Researcher: The target is a nucleotidyltransferase domain-containing protein from an Omnitrophica bacterium.

Target sequence: MVGGIKGLKEAYLFGSYASNKMDSSSDIDLLAIGTHSVLELQRVIAKLQKDTGREFNVTNLSPKEFEAKKKDKGHFINSVFKTKIIRLV

Starting minibinder sequence: SFRKAVIAVLLAEILGVDEDRRREVVEEAEEDASGEGIREFAREVRRNPGLARLLAEHPLARDFARRAARQYGEELEVEFLDAIRRAAQ

A model of the two together, with the target as the first chain:
Amino acid sequence: MVGGIKGLKEAYLFGSYASNKMDSSSDIDLLAIGTHSVLELQRVIAKLQKDTGREFNVTNLSPKEFEAKKKDKGHFINSVFKTKIIRLV
Amino acid sequence: SFRKAVIAVLLAEILGVDEDRRREVVEEAEEDASGEGIREFAREVRRNPGLARLLAEHPLARDFARRAARQYGEELEVEFLDAIRRAAQ
């Protein structure tokens, strides 16, 4: 078994379209849902930022928080899923 | 864009452990492959040792990008592999 973050249940890329950044320097927007260590994920992301030269914007939610925010009409999370996304995990 | 496709595969490889999920990400990423995008990405890999090293260290993302390049020409595939090989030295 290679790779993976313990407790990470779902992860999504959502595009520069949602952030209104359309050029080659656009940030990478990642939504991470789970009981994972935010610090462990951040260490992985920091290395990726260094190696790719791109900024990553990571939103971390527990599964409980994710379900609660989905019920909150108008919350940013709901607009993410109305746009193009890529499910990673 | 092809860069987004490669980064999506890379992230799935690094963050996930489920081979079926990884395969689905690759299949989705193949829809974004284009000759112009692949050529631009190959030039980026040549100019960015960090990115080249990431591809050298992550066979799923590397093989995705290599296969996409080969679809547009053996010379492009060779250029891509050469850039990665240089970073491994």
């Amino acid at each position: 078994m290679v790779g993976g973050i313990k407790g990470l249940k779902e992860a999504y890329l959502f595009g520069s379209y949602a952030s209104n950044k359309m050029d080659s320097s656009s940030d990478i927007d990642l939504l991470a849902i789970g009981t994972h260590s935010v610090l462990e994920l951040q260490r992985v992301i920091a290395k990726l930022q260094k190696d790719t030269g791109r900024e990553f914007n990571v939103t971390n939610l527990s599964p409980k928080e994710f379900e609660a925010k989905k019920k909150d009409k108008g919350h940013f999370i709901n607009s993410v899923f109305k746009t193009k996304i890529i499910r990673l995990v | 864009s092809f860069r987004k496709a490669v980064i999506a595969v890379l992230l799935a490889e690094i963050l996930g452990v489920d081979e079926d999920r990884r395969r689905e990400v690759v299949e989705e990423a193949e829809e974004d492959a284009s000759g112009e995008g692949i050529r631009e990405f190959a030039r980026e890999v040549r100019r960015n040792p960090g990115l080249a090293r990431l591809l050298a260290e992550h066979p799923l993302a590397r093989d995705f990008a290599r296969r996409a390049a080969r679809q547009y020409g053996e010379e492009l595939e060779v250029e891509f592999l050469d850039a990665i090989r240089r970073a491994a030295q």

Modeller: All the structures and outcomes we discuss are computational predictions, not assay results.

Researcher: The first round is p.Leu51Val, in binder helix 4, where Leu51 makes a backbone hydrogen bond with target Asp51. True or false: this costs some predicted binding.

Modeller: False; predicted binding is retained. Valine makes the same bond, presumably because it involves only backbone atoms. The starting design stays.

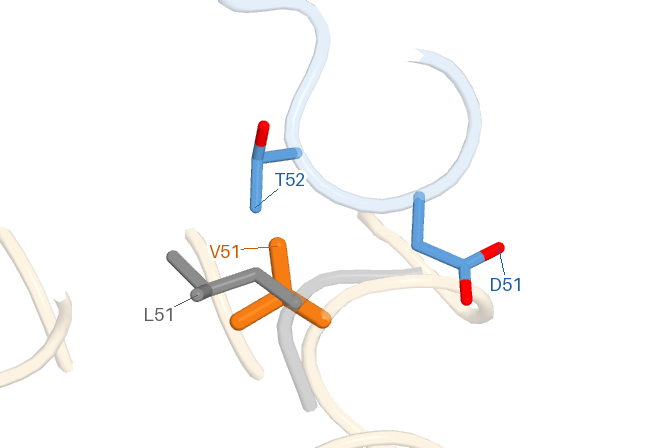
The p.Leu51Val substitution beside target Asp51 and Thr52, with the old side chain gray, the new one orange and target residues blue. Here and below, any dashes link polar atoms that lie close in one sampled model; only those that persist from model to model count as bonds in the text.

Researcher: Binder Asp32, in helix 2, has no lasting contact with the target. Does p.Asp32Glu enhance predicted binding?

Modeller: No, it is essentially unaltered. The longer side chain reaches target Lys84, but exposed salt bridges often gain little over contact with water, which may apply here. Asp32 stays.

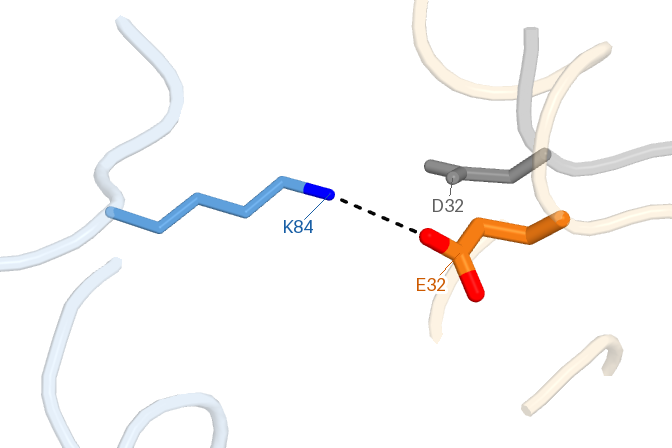
The p.Asp32Glu substitution with target Lys84.

Researcher: Binder loop residues Gly16 and Val17 graze target Gly3 and Gly4, and Gly16 also grazes Val89. Do p.Gly16Ser and p.Val17Ser together push predicted affinity up or down?

Modeller: Up, making this the best design so far. The contacts hardly explain it, since Ser16 adds only a light touch on target Leu88. Small polar side chains may suit this loop, but neither substitution can be credited alone.

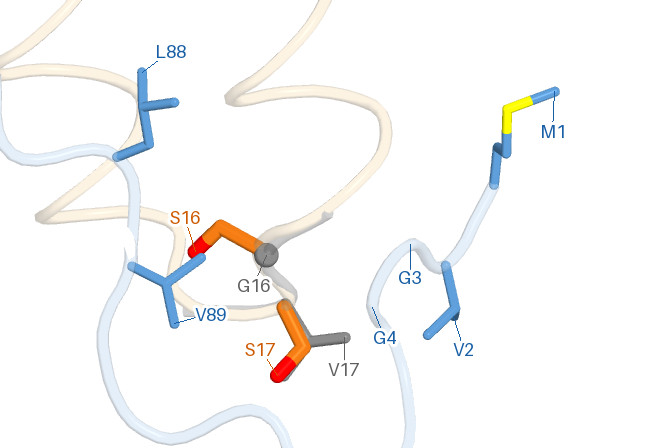
The p.Gly16Ser and p.Val17Ser substitutions near target Gly3, Gly4, Leu88 and Val89.

Researcher: Binder His58, in a loop, makes no regular target contact. True or false: p.His58Tyr weakens predicted binding.

Modeller: False; it holds about level. Tyrosine rests against target Met1, and binder Ser16 settles against target Val89. Contacts with chain ends may be too loose to matter, and His58 stays.

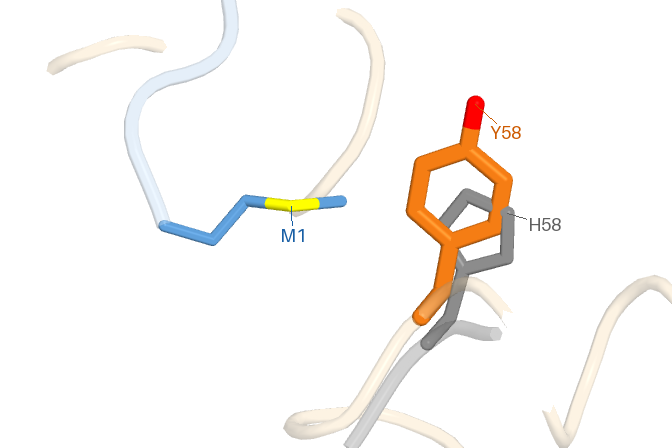
The p.His58Tyr substitution with target Met1.

Researcher: Binder Arg21, in helix 2, lies against target Arg87, Leu88 and Val89, despite sharing Arg87's charge. Binder Leu54, in helix 4, contacts target Leu48 and Asp51. Do p.Arg21Lys and p.Leu54His enhance predicted binding?

Modeller: No, they reduce it and are dropped. Lys21 keeps the like charge and loses target Leu88. His54 keeps the old contacts, adds target Lys47 and hydrogen-bonds to Asp51, while binder Arg3 bonds to the backbone of target Thr52. A polar ring beside the hydrophobic Leu48 could outweigh those bonds, though either substitution may be responsible.

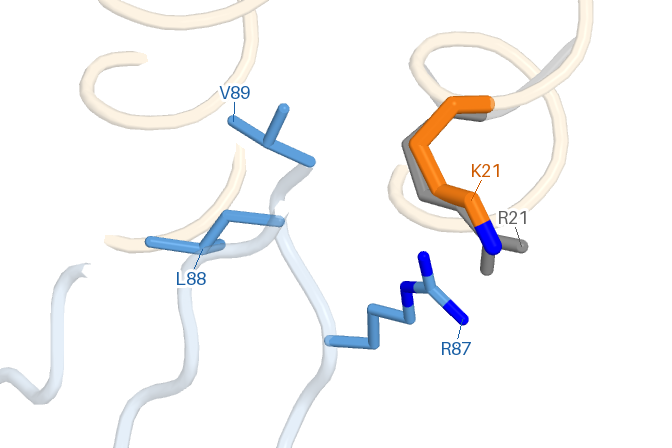
The p.Arg21Lys substitution with target Arg87, Leu88 and Val89.

Researcher: Binder Lys4, in helix 1, leans on target Tyr17. Which way does p.Lys4Gln move predicted affinity?

Modeller: Neither way, it seems. Glutamine keeps Tyr17 and adds target Asn20 and Met22, so the positive charge looks dispensable. The substitution is not kept.

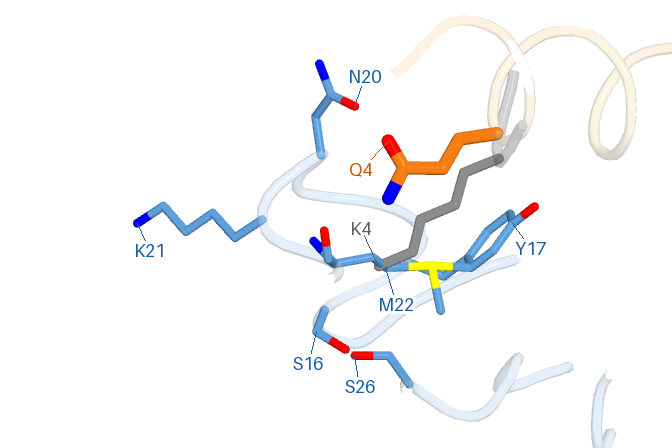
The p.Lys4Gln substitution near target Tyr17, Asn20 and Met22.

Researcher: True or false: p.Lys4Met, replacing that same lysine against target Tyr17, sacrifices predicted binding.

Modeller: False; it is retained. Methionine touches target Tyr17, Met22 and Ile28. With charged, polar and hydrophobic residues faring alike, this position is probably permissive. Lys4 stays.

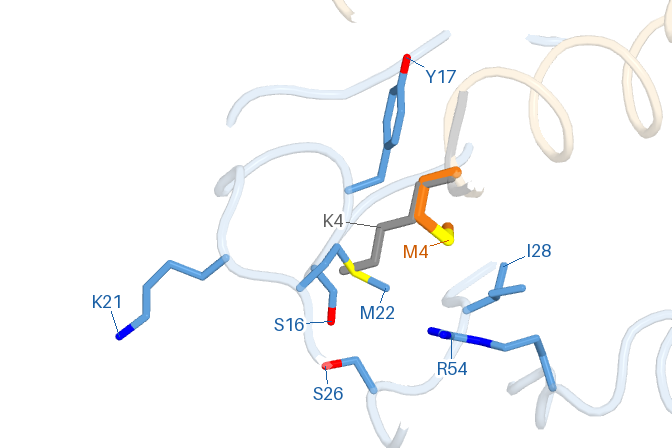
The p.Lys4Met substitution near target Tyr17, Met22 and Ile28.

Researcher: Binder Arg21 still lies along target Arg87 to Val89, and binder Asp32 has no stable partner. Do p.Arg21Gln and p.Asp32Tyr improve predicted binding?

Modeller: No, it is about the same, and neither is kept. Gln21 sheds the like charge and hydrogen-bonds to the backbone of target Arg87, but loses Val89. Tyr32 only skims target Ala18, Asn20, Lys84 and Ile86, while binder Glu28 rests on that isoleucine. Gains and losses may cancel.

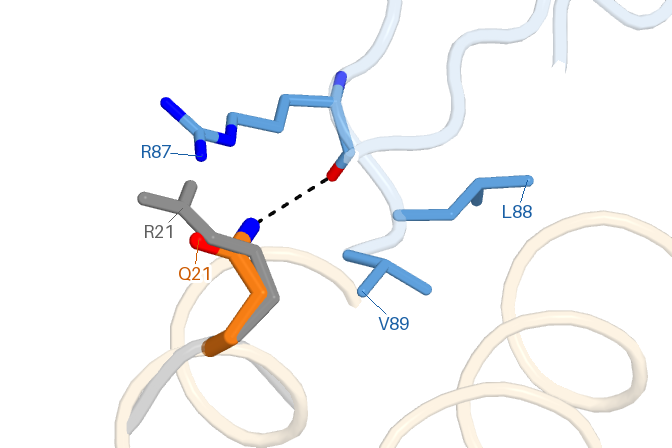
The p.Arg21Gln substitution with target Arg87, Leu88 and Val89.

Researcher: Binder Arg3, in helix 1, sits against target Arg54, positive beside positive. What is your view of p.Arg3Leu: predicted affinity up or down?

Modeller: Up, and it becomes the best design so far. Leucine still contacts Arg54, and binder Leu15 gains target Leu8. The likely benefit is removing repulsion while keeping a nonpolar surface against the arginine's hydrocarbon stem.

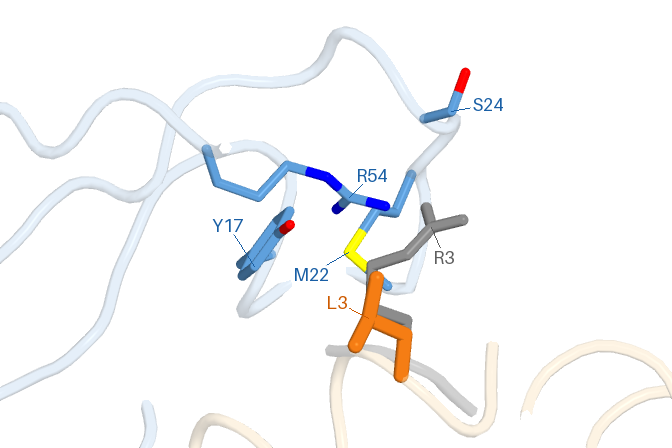
The p.Arg3Leu substitution near target Ser24 and Arg54.

Researcher: Binder Ala5, in helix 1, has no consistent target contact, and binder Glu28, in helix 2, just brushes target Ile86. True or false: p.Ala5Phe with p.Glu28Arg costs predicted binding.

Modeller: False; the pair gains predicted binding and gives the best design so far. Phe5 grazes target Tyr17. Arg28 lies against target Ile86 and hydrogen-bonds to the backbone of Ile85, though it approaches the positive Lys84. Binder Leu15 also picks up target Leu41. Closer packing may help, but the two substitutions' shares are unknown.

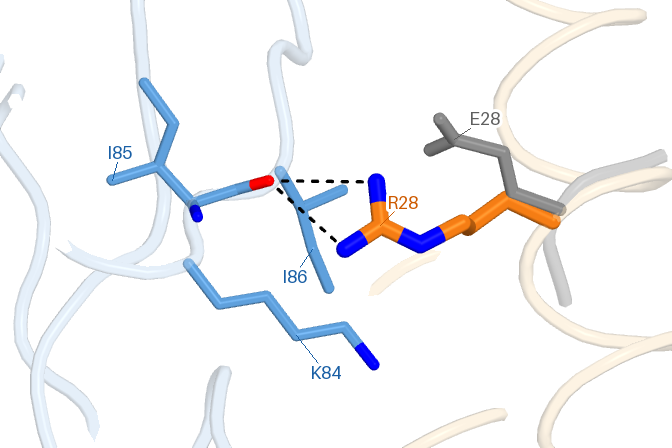
The p.Glu28Arg substitution with target Lys84, Ile85 and Ile86.

Researcher: Binder Lys4 rests on target Tyr17, while binder Val26, in helix 2, has no settled contact. Do p.Lys4Asp and p.Val26Leu strengthen predicted binding?

Modeller: No, it hardly moves, so both are left behind. Asp4 keeps Tyr17, adds a backbone hydrogen bond with it and forms a salt bridge with target Arg54. Leu26 finds no partner, and binder Arg28 is no longer close to target Lys84. The cost of stripping water from the aspartate may offset its new bonds.

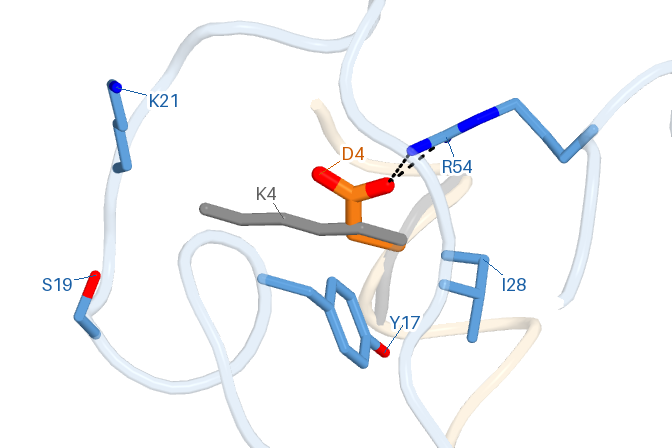
The p.Lys4Asp substitution near target Tyr17 and Arg54.

Researcher: Binder Glu57, in helix 4, makes glancing contact with target Lys47. Does p.Glu57Ser raise or lower predicted affinity?

Modeller: Neither, apparently. Serine loses that contact, which was probably contributing little. Glu57 stays.

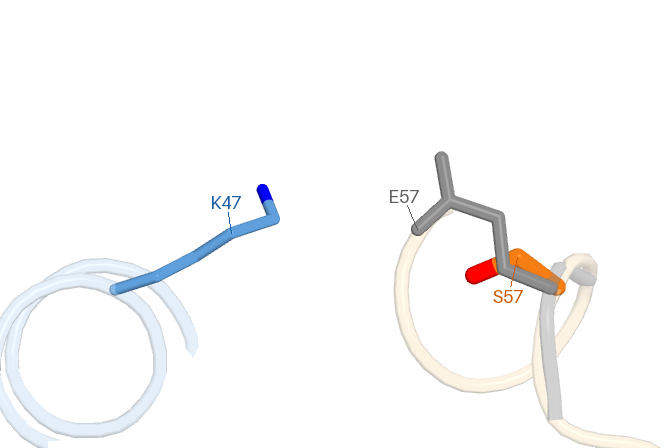
The p.Glu57Ser substitution with target Lys47.

Researcher: Next come p.Arg21Leu, at the binder position facing target Arg87 to Val89, and p.Pro59Arg, in helix 5, where proline has no regular target contact. True or false: predicted binding suffers.

Modeller: False; it is retained, but the pair is not adopted. Leu21 keeps target Arg87 and Val89 and loses Leu88, whose backbone now hydrogen-bonds to binder Ser16. Arg59 finds no partner. Relieving the like charge again brings no net gain, perhaps because packing is lost with it.

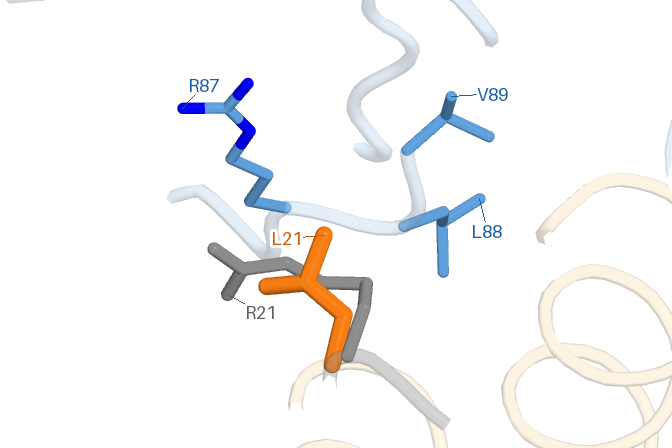
The p.Arg21Leu substitution with target Arg87, Leu88 and Val89.

Researcher: Binder Ile14, in helix 1, contacts target Leu48 and shares a backbone hydrogen bond with target Gly4. Binder Leu51 now only grazes target Asp51 and Thr52. Do p.Ile14Leu and p.Leu51Phe enhance predicted binding?

Modeller: No, they reduce it and are discarded. Leu14 keeps both interactions and adds target Val44. Phe51 makes a backbone bond with target Asp51 and presses on Thr52, but binder Ile7 loses target Arg54. The altered shapes may shift helix 1, although the contacts do not show which substitution is at fault.

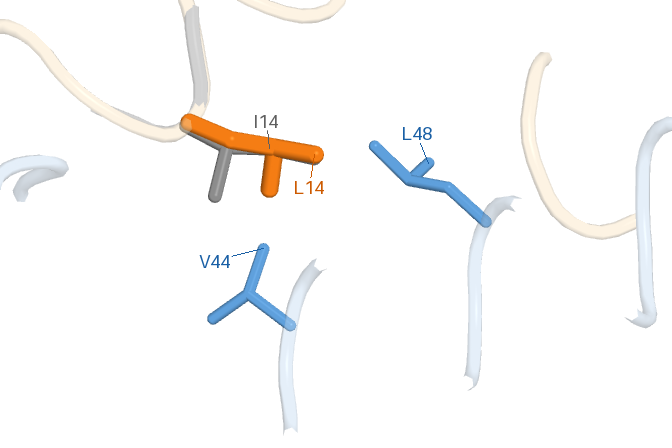
The p.Ile14Leu substitution with target Val44 and Leu48.

Researcher: Binder Ala8, in helix 1, lightly touches target Leu13 and Leu88, and binder Gly50, in helix 4, skims target Asp51. Where do p.Ala8Tyr and p.Gly50Asn take predicted affinity?

Modeller: It stays about level, so neither is carried forward. Tyr8 lies against target Leu13 and Ile86, Asn50 meets target Asp51, and binder Ser16 bonds to the backbone of target Leu88. There seems to be room for larger residues, with little reward for filling it.

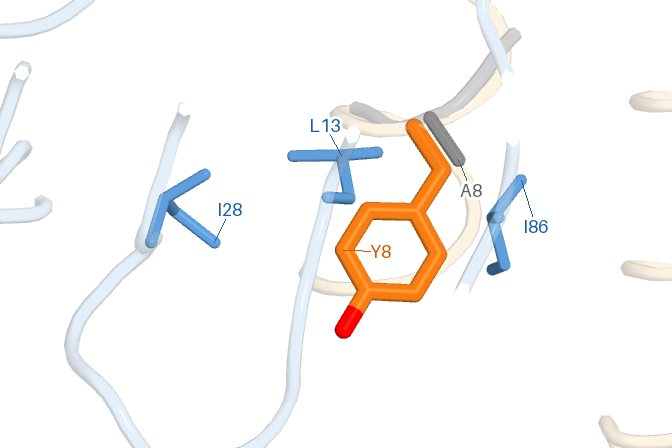
The p.Ala8Tyr substitution near target Leu13, Ile28 and Ile86.

Researcher: Binder Ile14 holds target Gly4 and Leu48, and its neighbor Leu15 nestles against target Ile5, Leu8 and Leu41. True or false: p.Ile14Ala with p.Leu15Tyr costs predicted binding.

Modeller: True, and the predicted loss is large, so both are dropped. Ala14 loses the backbone bond and Leu48, merely brushing target Val2 to Gly4. Tyr15 keeps target Ile5 but trades Leu8 and Leu41 for Val44. Binder Leu11 loses target Leu48 and Phe56, and binder Ile7 loses target Arg54. Binder Ser16 gains target Val89, and binder Glu44 forms a salt bridge with target Arg54, evidently without compensating. Shrinking one side chain while enlarging its neighbor probably unseats helix 1 from the hydrophobic surface.

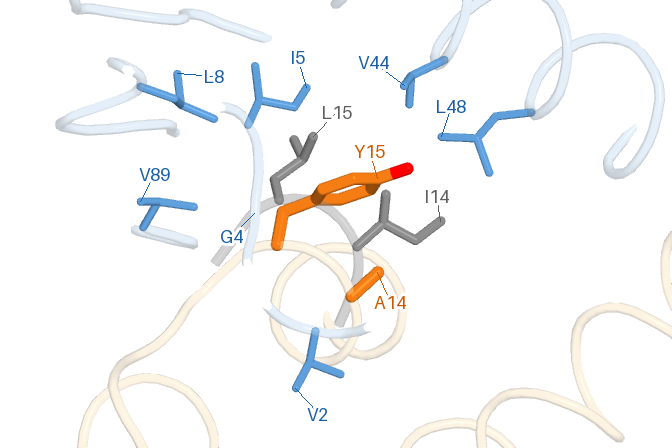
The p.Leu15Tyr and p.Ile14Ala substitutions near target Gly4, Ile5, Leu8, Val44 and Leu48.

Researcher: Binder Lys4 touches target Tyr17, and binder loop residue Asn48 hydrogen-bonds to the backbone of target Asp51. Does p.Lys4Asp with p.Asn48Asp enhance predicted binding?

Modeller: No, it is much the same, and neither is kept. Asp4 again bonds with target Tyr17 and Arg54, and also touches Met22. Asp48 loses the hydrogen bond and only grazes target Asp51. Either both changes matter little or they offset each other.

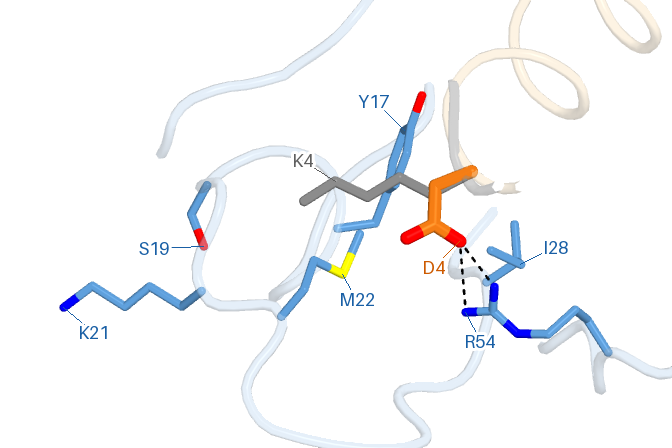
The p.Lys4Asp substitution near target Tyr17, Met22 and Arg54.

Researcher: Now p.Lys4Asp, beside target Tyr17, comes with p.Arg28Glu, where the binder's arginine contacts target Ile85 and Ile86 near Lys84. Is predicted affinity up or down?

Modeller: Neither, it seems, and the pair is not kept. Asp4 repeats its bonds with target Tyr17 and Arg54, while Glu28 has only faint contact with target Lys84 to Ile86. Arg28 may therefore be less important than its contacts suggest, unless Asp4 makes up for it.

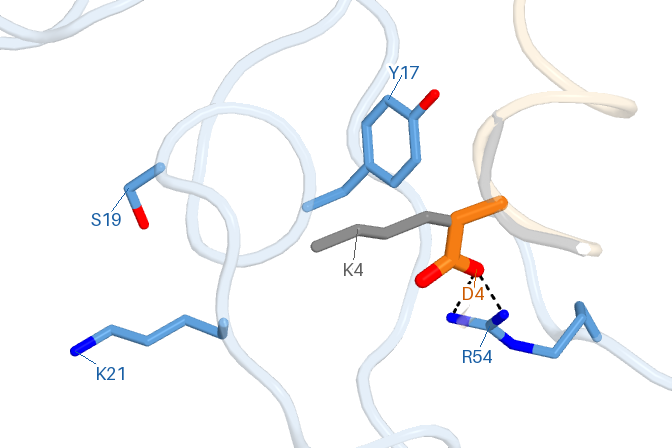
The p.Lys4Asp substitution near target Tyr17, Ser19, Lys21 and Arg54.

Researcher: Which design is best overall?

Modeller: The one carrying p.Arg3Leu, p.Ala5Phe, p.Gly16Ser, p.Val17Ser and p.Glu28Arg. It is predicted to bind far better than the start, with a confidently modelled interface.

Final sequence: SFLKFVIAVLLAEILSSDEDRRREVVERAEEDASGEGIREFAREVRRNPGLARLLAEHPLARDFARRAARQYGEELEVEFLDAIRRAAQ

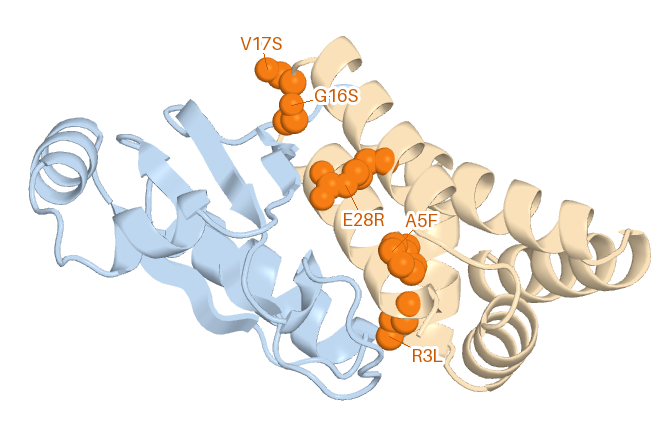
The final complex, with the target pale blue, the binder pale orange and side chains that differ from the start as orange spheres.

Researcher: What does this target want from a binder?

Modeller: The predictions favor a closely fitted aliphatic face on binder helix 1. Ile7 meets target Ile28, Thr52, Arg54 and Phe56, and Leu11 meets target Leu13, Leu48, Phe56 and Leu88, though neither was varied. Ile14 contacts target Leu48 and bonds to the Gly4 backbone, while Leu15 covers target Ile5, Leu8 and Leu41. On either side, binder Arg21, Val25 and Arg28 line target Ile85 to Val89, and binder Leu54 rests on target Leu48 and Asp51.

The clearest single preference is leucine over arginine at binder position 3, beside target Arg54. Serines at binder positions 16 and 17 are favored as a pair, as are Phe5 and Arg28. Position 4 accepts varied chemistry, and position 21 tolerated glutamine or leucine in paired changes.

The predictions argue against reshaping binder positions 14 and 15, and against combining Leu14 with Phe51 or Lys21 with His54. Extra salt bridges and contacts at the rim generally brought no predicted gain, so preserving the hydrophobic fit comes first.